# Swapping side chains in a minibinder against a TfoX N-terminal domain

The target was a TfoX N-terminal domain-containing protein from Actinomycetes.

Target sequence: MSGNRELAQHVLDQVEDAADGMTLRRFFGGWALCHRGRQVGMVMDTLFVKVADDERLSWEAAGRRPFAYQAAGRTVTVRAYYSVPDEVLDDREALADLIRHAISTSSQNART

Starting binder sequence: QTEEEAKAEFIRAFQSGDERALRRLLGGDPPRRLAQEFREARSELSEREKRSYAEDALELFADPLAAYVRRQ

This is the structural model for those sequences.
């Protein structure tokens, strides 16, 4: 719980070279990671990044979990966002690759 | 009511600050922290940004909104 702001700032610092226009904003008790105003990830207890519908099974096969929260006495699972493993959070290039991919995924979802 | 109509209702309720509608759509009283975060976000965002934020937030609430639609 504590340290999600520190993690959010760490992530932002690590990806500042990956794309122009990366920002943070508060979002649901944590931090949204945005590219030019469009959310590509969020930091809660760890970093979660946006995942395309057709990629969900491969992310789960790699041991990554969807974001989940409690509401009205039940678990709500959010399959738009999957966790980033700790070893990736410590690897600047791997993290940058994931964030660039999440930016691309977010742009595809923005079609009208 | 369809899921697309419920999503549109959510976006409109977020943009206008209609907390009663948001509570109804999300299936009860969200924590006061969430209501405050919505108010703060709305105060800092342009109208275009409010829509984008609401669309991003919809990804968190897909299951509650689907449940709302089933109850209708």
């Amino acid at each position: 719980m504590s340290g999600n702001r520190e993690l959010a700032q760490h992530v932002l610092d690590q990806v500042e070279d990956a794309a122009d226009g990366m920002t943070l904003r508060r979002f649901f008790g944590g931090w949204a990671l945005c590219h030019r105003g469009r959310q590509v990830g969020m930091v809660m207890d760890t970093l979660f990044v946006k995942v395309a519908d057709d990629e969900r099974l491969s992310w789960e096969a790699a041991g990554r979990r969807p974001f989940a929260y409690q509401a009205a006495g039940r678990t709500v699972t959010v399959r738009a966002y999957y966790s980033v493993p700790d070893e990736v959070l410590d690897d600047r290039e791997a993290l940058a690759d994931l964030i660039r991919h999440a930016i691309s995924t977010s742009s595809q979802n923005a079609r009208t | 009511q369809t899921e697309e109509e419920a999503k549109a209702e959510f976006i409109r309720a977020f943009q206008s600050g209609d907390e009663r509608a948001l509570r109804r759509l999300l299936g009860g009283d969200p924590p006061r922290r969430l209501a405050q975060e919505f108010r703060e976000a709305r105060s800092e965002l342009s109208e275009r940004e409010k829509r984008s934020y609401a669309e991003d937030a919809l990804e968190l609430f897909a299951d509650p909104l689907a449940a709302y639609v089933r109850r209708q």

Every structure and binding effect described here was predicted by computation, not measured.

## Isoleucine in place of Gly27 and Leu60

Binder Gly27, in a loop, had no lasting target contact. Leu60, in helix 4, lay against target Phe27, Phe28, Met42, Phe67 and Val78, and its backbone hydrogen-bonded to Tyr69. With isoleucine at both positions, predicted binding was about unchanged, so the starting design remained the parent.

Ile27 made no steady contact. Ile60 kept the hydrogen bond and traded Phe28 and Phe67 for packing on Tyr69 and Tyr81, suggesting that this hydrophobic patch accepted more than one shape.

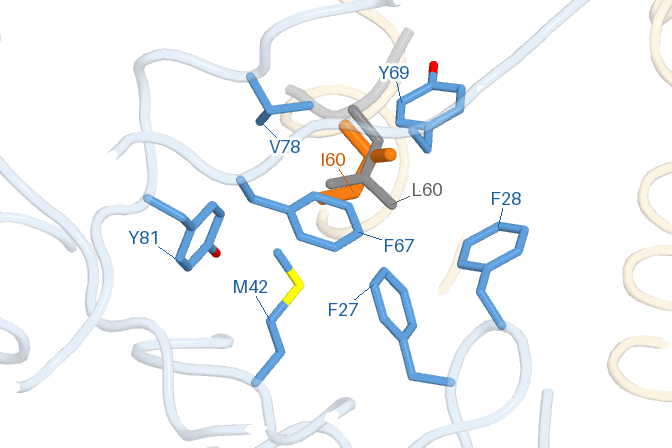
Isoleucine in place of Leu60 near target Phe27, Met42 and Val78, with the old side chain gray, the new one orange and target residues blue. Here and below, any dashes link polar atoms that lie close in one sampled model; only those that persist from model to model count as bonds in the text.

## Isoleucine in place of Glu37

Glu37, in binder helix 3, touched target Phe28 and hydrogen-bonded to the Gly29 backbone. The variant was about as likely to bind, by the model, and was not kept. Isoleucine lost the hydrogen bond but still met Phe28, where hydrophobic contact may have compensated.

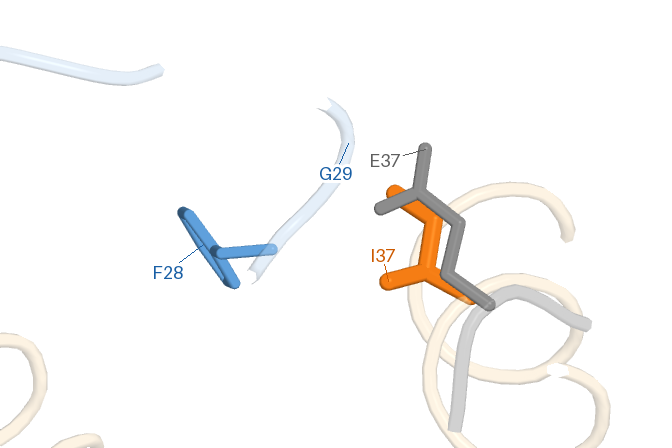
Isoleucine in place of Glu37 near target Phe28 and Gly29, with the old binder overlaid on the new pose.

## Arginine in place of Phe38

The binder's Phe38, also in helix 3, rested on target Phe28. Arginine left expected binding much the same, and the parent stayed. Arg38 made no steady contact, while binder Phe14 now reached Phe28, perhaps covering for the missing ring.

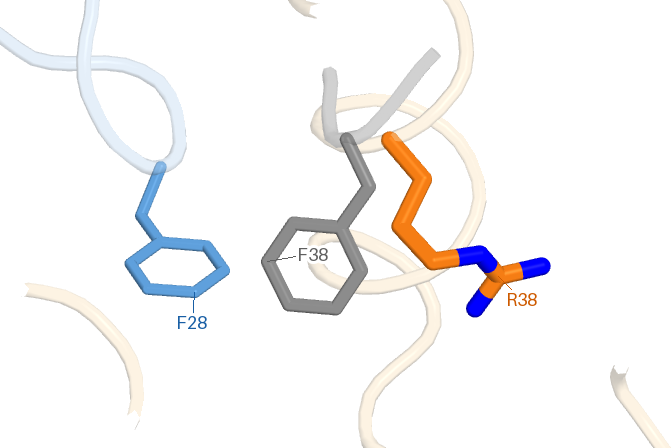
Arginine in place of Phe38, shown with target Phe28.

## Glutamate in place of Tyr53

Tyr53, in binder helix 4, packed against target Arg25 and Phe27. This variant was expected to be a weaker binder and was dropped. The model could not place it reliably on the target. Glutamate might seem a good partner for arginine, but the ring's broad packing surface probably mattered more.

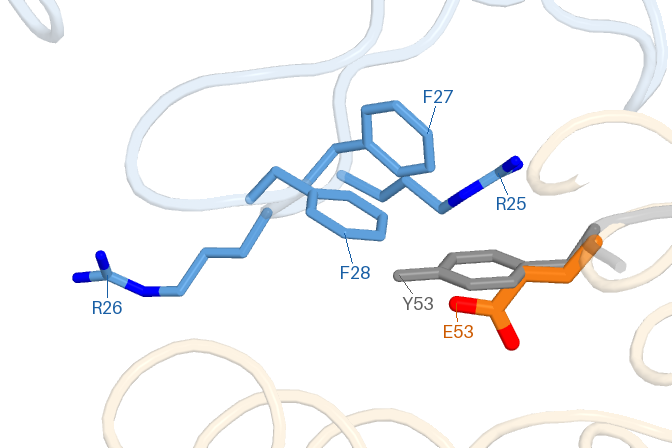
Glutamate in place of Tyr53, overlaid on the parent's pose near target Arg25, Arg26, Phe27 and Phe28.

## Serine in place of Asp56, methionine in place of Leu60

In binder helix 4, Asp56 formed a salt bridge with target Arg25 and touched Gln39, while Leu60 occupied the hydrophobic patch. Together the swaps gave what was expected to be a stronger binder, which became the parent.

Ser56 gave up the salt bridge, hydrogen-bonded to Gln39 and touched Phe27. Met60 retained leucine's partners. Elsewhere, binder Glu37 reached Phe27 and Ser52 bonded to the target's Gly37 backbone. A smaller residue and a more flexible one may have seated the helix better, though neither could be credited alone.

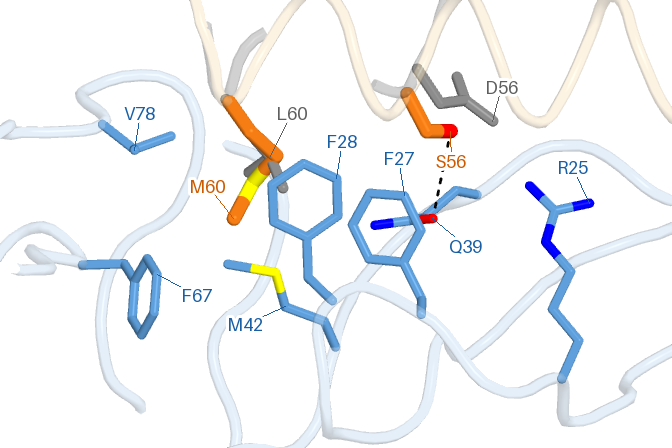
Serine in place of Asp56 and methionine in place of Leu60, among target Arg25, Phe27, Gln39 and Met42.

## Asparagine in place of Phe38

Binder Phe38 still leaned on target Phe28 in this parent. By the model, asparagine made binding neither more nor less likely, and it was not adopted. Asn38 had no steady contact, while binder Asp63 gained a salt bridge with target Arg79. As with arginine, the ring seemed dispensable.

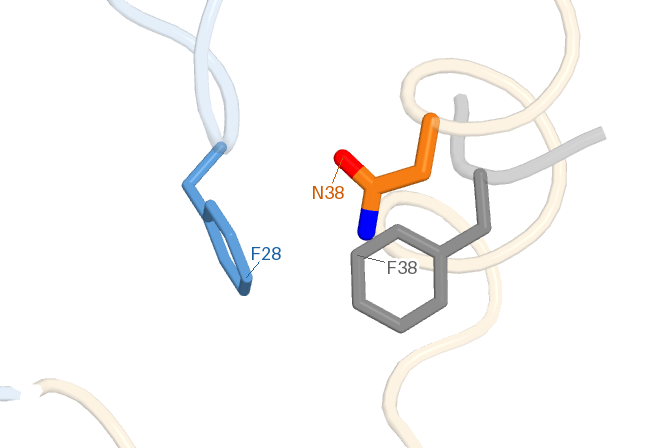
Asparagine in place of Phe38, shown with target Phe28.

## Tryptophan in place of Tyr53

This swap enlarged the binder ring that lay against target Arg25 and Phe27. Predicted binding held roughly level, so tyrosine stayed. Trp53 kept both partners, supporting the idea that the site needed an aromatic surface more than tyrosine's hydroxyl.

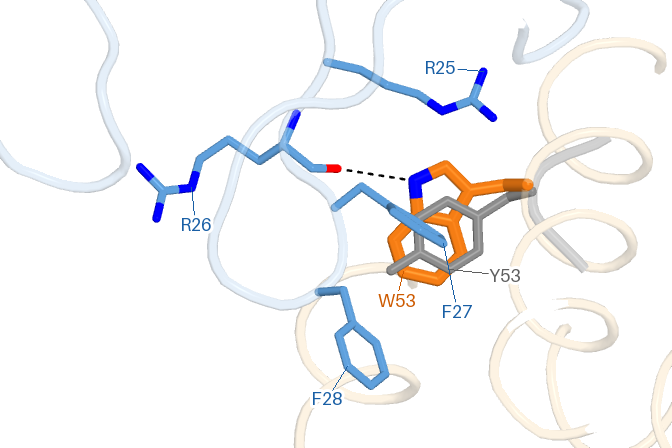
Tryptophan in place of Tyr53 beside target Arg25, Arg26, Phe27 and Phe28.

## Lysine in place of Glu37

Binder Glu37 now hydrogen-bonded to the backbone of target Phe27, Phe28 and Gly29, and packed on both rings. With lysine, the design was less likely to bind, by the model, and was set aside.

Lys37 only grazed Gly29. Since isoleucine had been tolerated in the earlier parent, lost hydrogen bonds may not have been the whole cause. Lysine also lost the ring packing and brought positive charge near target Arg26.

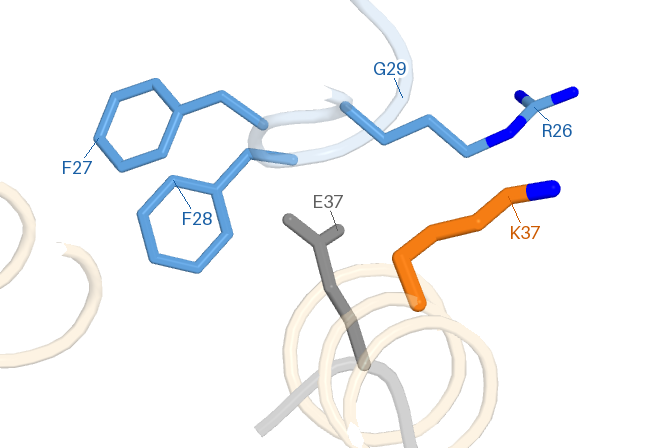
Lysine in place of Glu37 near target Arg26, Phe27, Phe28 and Gly29.

## Glutamate in place of Lys7

Lys7, in binder helix 1, had no lasting contact with the target. Reversing its charge yielded a variant expected to bind more strongly, and this became the parent.

Glu7 made no steady contact either, so direct contacts did not explain the gain. Elsewhere, binder Leu34 reached target Phe27, Tyr53 bonded to the Arg26 backbone and Pro64 met Val76, while Ser56 lost its bond to Gln39. A more negative binder may have suited the arginine-rich target surface.

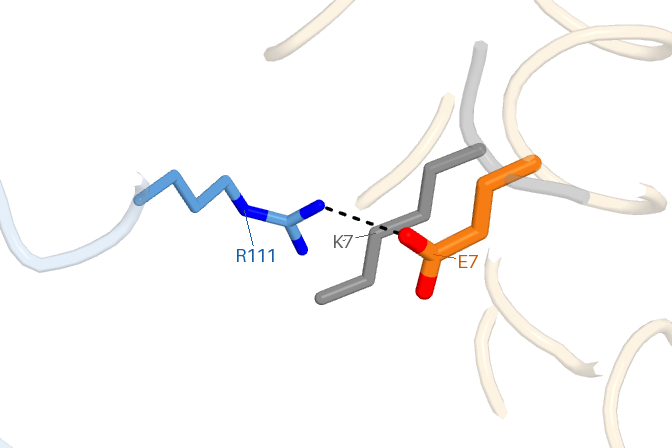
Glutamate in place of Lys7, shown with target Arg111.

## Arginine in place of Glu7, leucine in place of Asp29

Neither Glu7 nor the binder's loop residue Asp29 touched the target steadily. The model made this variant less likely to bind, and the parent was retained.

Arg7 found no partner, and Leu29 just brushed target Ala72. Binder Leu34 and Glu37 lost their packing on Phe27. Both swaps made the binder more positive, which fitted the charge explanation, but their effects could not be separated.

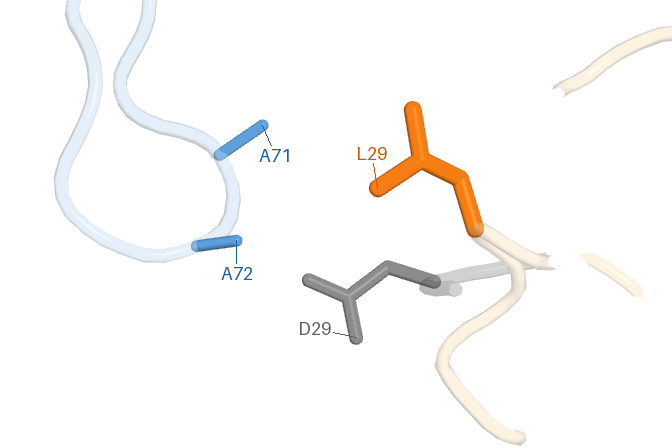
Leucine in place of Asp29 near target Ala71 and Ala72.

## Glutamine in place of Arg33, aspartate in place of Tyr53

Arg33, in binder helix 3, touched target Gly29. Tyr53 packed on Arg25 and Phe27 and bonded to the Arg26 backbone. A much weaker binder was expected from this pair, and it was discarded.

No reliable bound arrangement emerged. Losing the ring was the likelier cause, given the earlier result with glutamate at position 53, although Gln33 may have contributed.

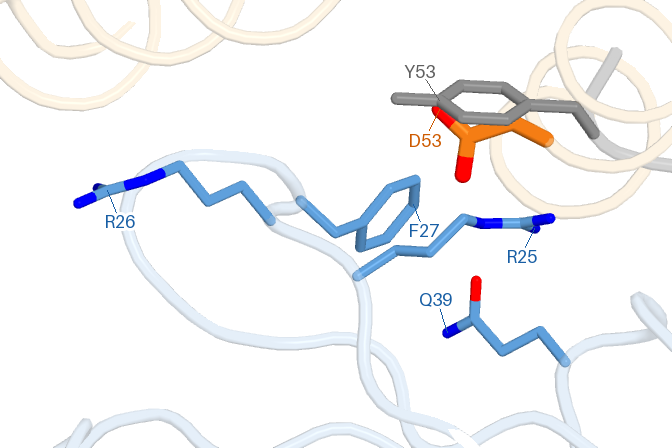
Aspartate in place of Tyr53 near target Arg25, Arg26, Phe27 and Gln39.

## Valine in place of Ser56

Binder Ser56 sat against target Phe27 and Gln39. Valine made binding far less likely, by the model, and was not kept. The variant could not be positioned with confidence. Serine and aspartate, both polar, had been accommodated here, so a nonpolar side chain branching close to the backbone may have crowded the site.

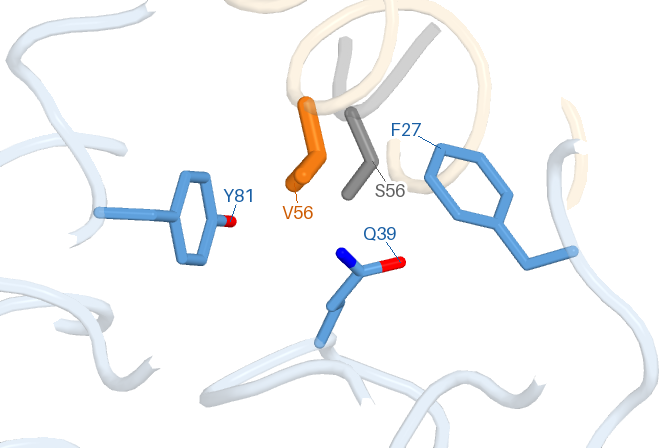
Valine in place of Ser56 near target Phe27, Gln39 and Tyr81.

## Tyrosine in place of Asp29, valine in place of Leu34

Binder Asp29 had no steady partner, whereas Leu34, in helix 3, lay on target Phe27 and Phe28. Expected binding hardly moved, and the parent stayed.

Tyr29 packed against target Tyr69 and Ala71. The shorter Val34 lost contact, and binder Phe14 reached Phe28. Gains and losses may have cancelled, or neither position mattered much.

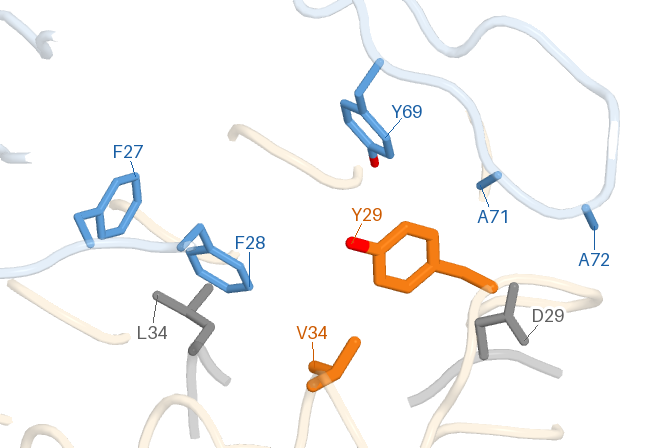
Tyrosine in place of Asp29 and valine in place of Leu34, with target Phe27, Phe28, Tyr69 and Ala71.

## Tyrosine in place of Ala57

Ala57, in binder helix 4, only skimmed target Phe27. The tyrosine variant was expected to be a weaker binder and went no further.

Yet Tyr57 packed on Phe27 and Phe28 and hydrogen-bonded to the Phe28 backbone. Binder Leu34 lost its hold on Phe27, so the bulky ring may have disturbed existing packing. Added contacts did not guarantee a better prediction.

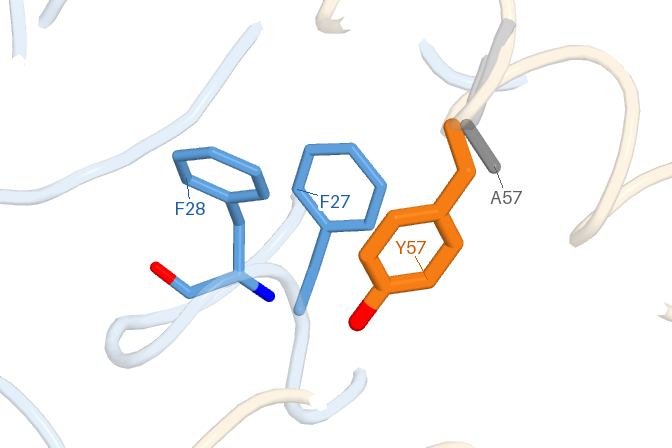
Tyrosine in place of Ala57 beside target Phe27 and Phe28.

## Asparagine in place of Met60

Binder Met60 nestled among target Phe27, Phe28, Met42, Phe67 and Val78, with its backbone bonded to Tyr69. By the model, the variant was much less likely to bind, so methionine stayed.

The model found no dependable placement. Unlike leucine, isoleucine or methionine, a short polar amide probably could not cover this patch or repay the cost of shedding its water.

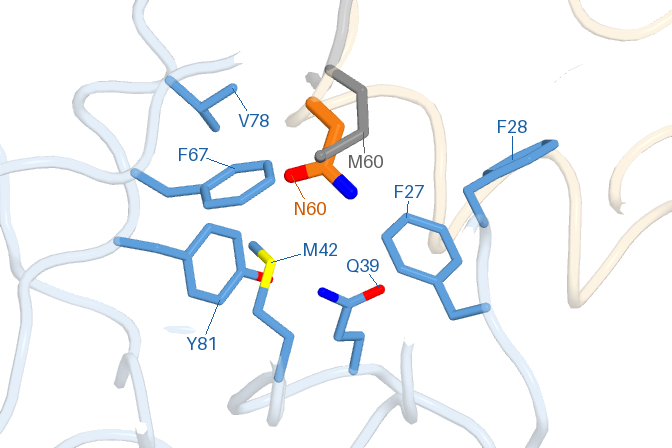
Asparagine in place of Met60 near target Phe27, Phe28, Met42, Phe67 and Val78.

## Leucine in place of Pro64

Pro64, in binder helix 4, touched target Val76. With leucine, the design was expected to be a much stronger binder, and the swap was carried forward.

Leu64 had the same partner, so the contacts alone did not explain so large a gain. Leucine may have covered Val76 more fully or, by restoring the backbone NH that proline lacks, steadied the helix.

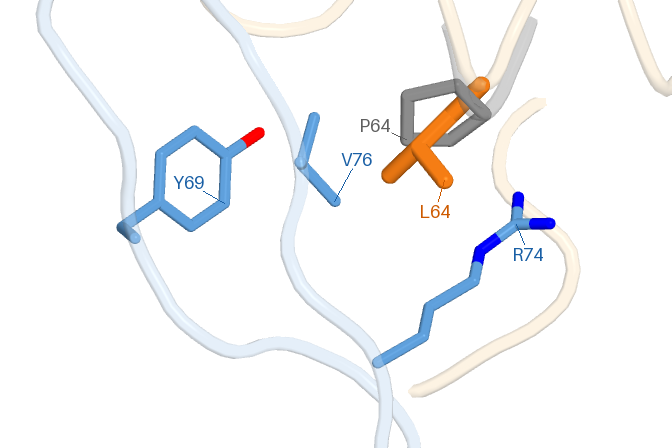
Leucine in place of Pro64 near target Tyr69, Arg74 and Val76.

## What the predictions favored

The best design carried Glu7, Ser56, Met60 and Leu64. It had a confidently modelled interface and was expected to be a much stronger binder than the starting design.

Final binder sequence: QTEEEAEAEFIRAFQSGDERALRRLLGGDPPRRLAQEFREARSELSEREKRSYAESALEMFADLLAAYVRRQ

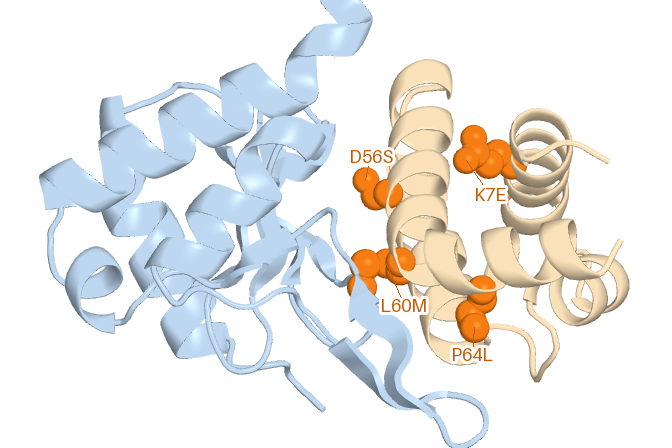
The final complex, with the target pale blue, the binder pale orange and side chains that differ from the start as orange spheres.

The modelled interface centered on target Phe27 and Phe28 and the adjoining hydrophobic patch, engaged chiefly by binder helix 4. The predictions favored an aromatic ring at binder position 53, a small polar residue at 56, alanine at 57, a sizeable hydrophobic side chain at 60 and leucine at 64. Glu37 held the target's loop backbone, and glutamate was preferred to lysine at position 7. Binder Glu59 and Asp63 formed salt bridges with target Lys50 and Arg79, and Phe61 packed on Phe28 and Tyr69, though these positions were never varied.

Position 38 tolerated polar replacements. The choices to avoid, by the model, were an acid at 53, valine at 56, a bulky ring at 57, a short polar residue at 60 and lysine at 37.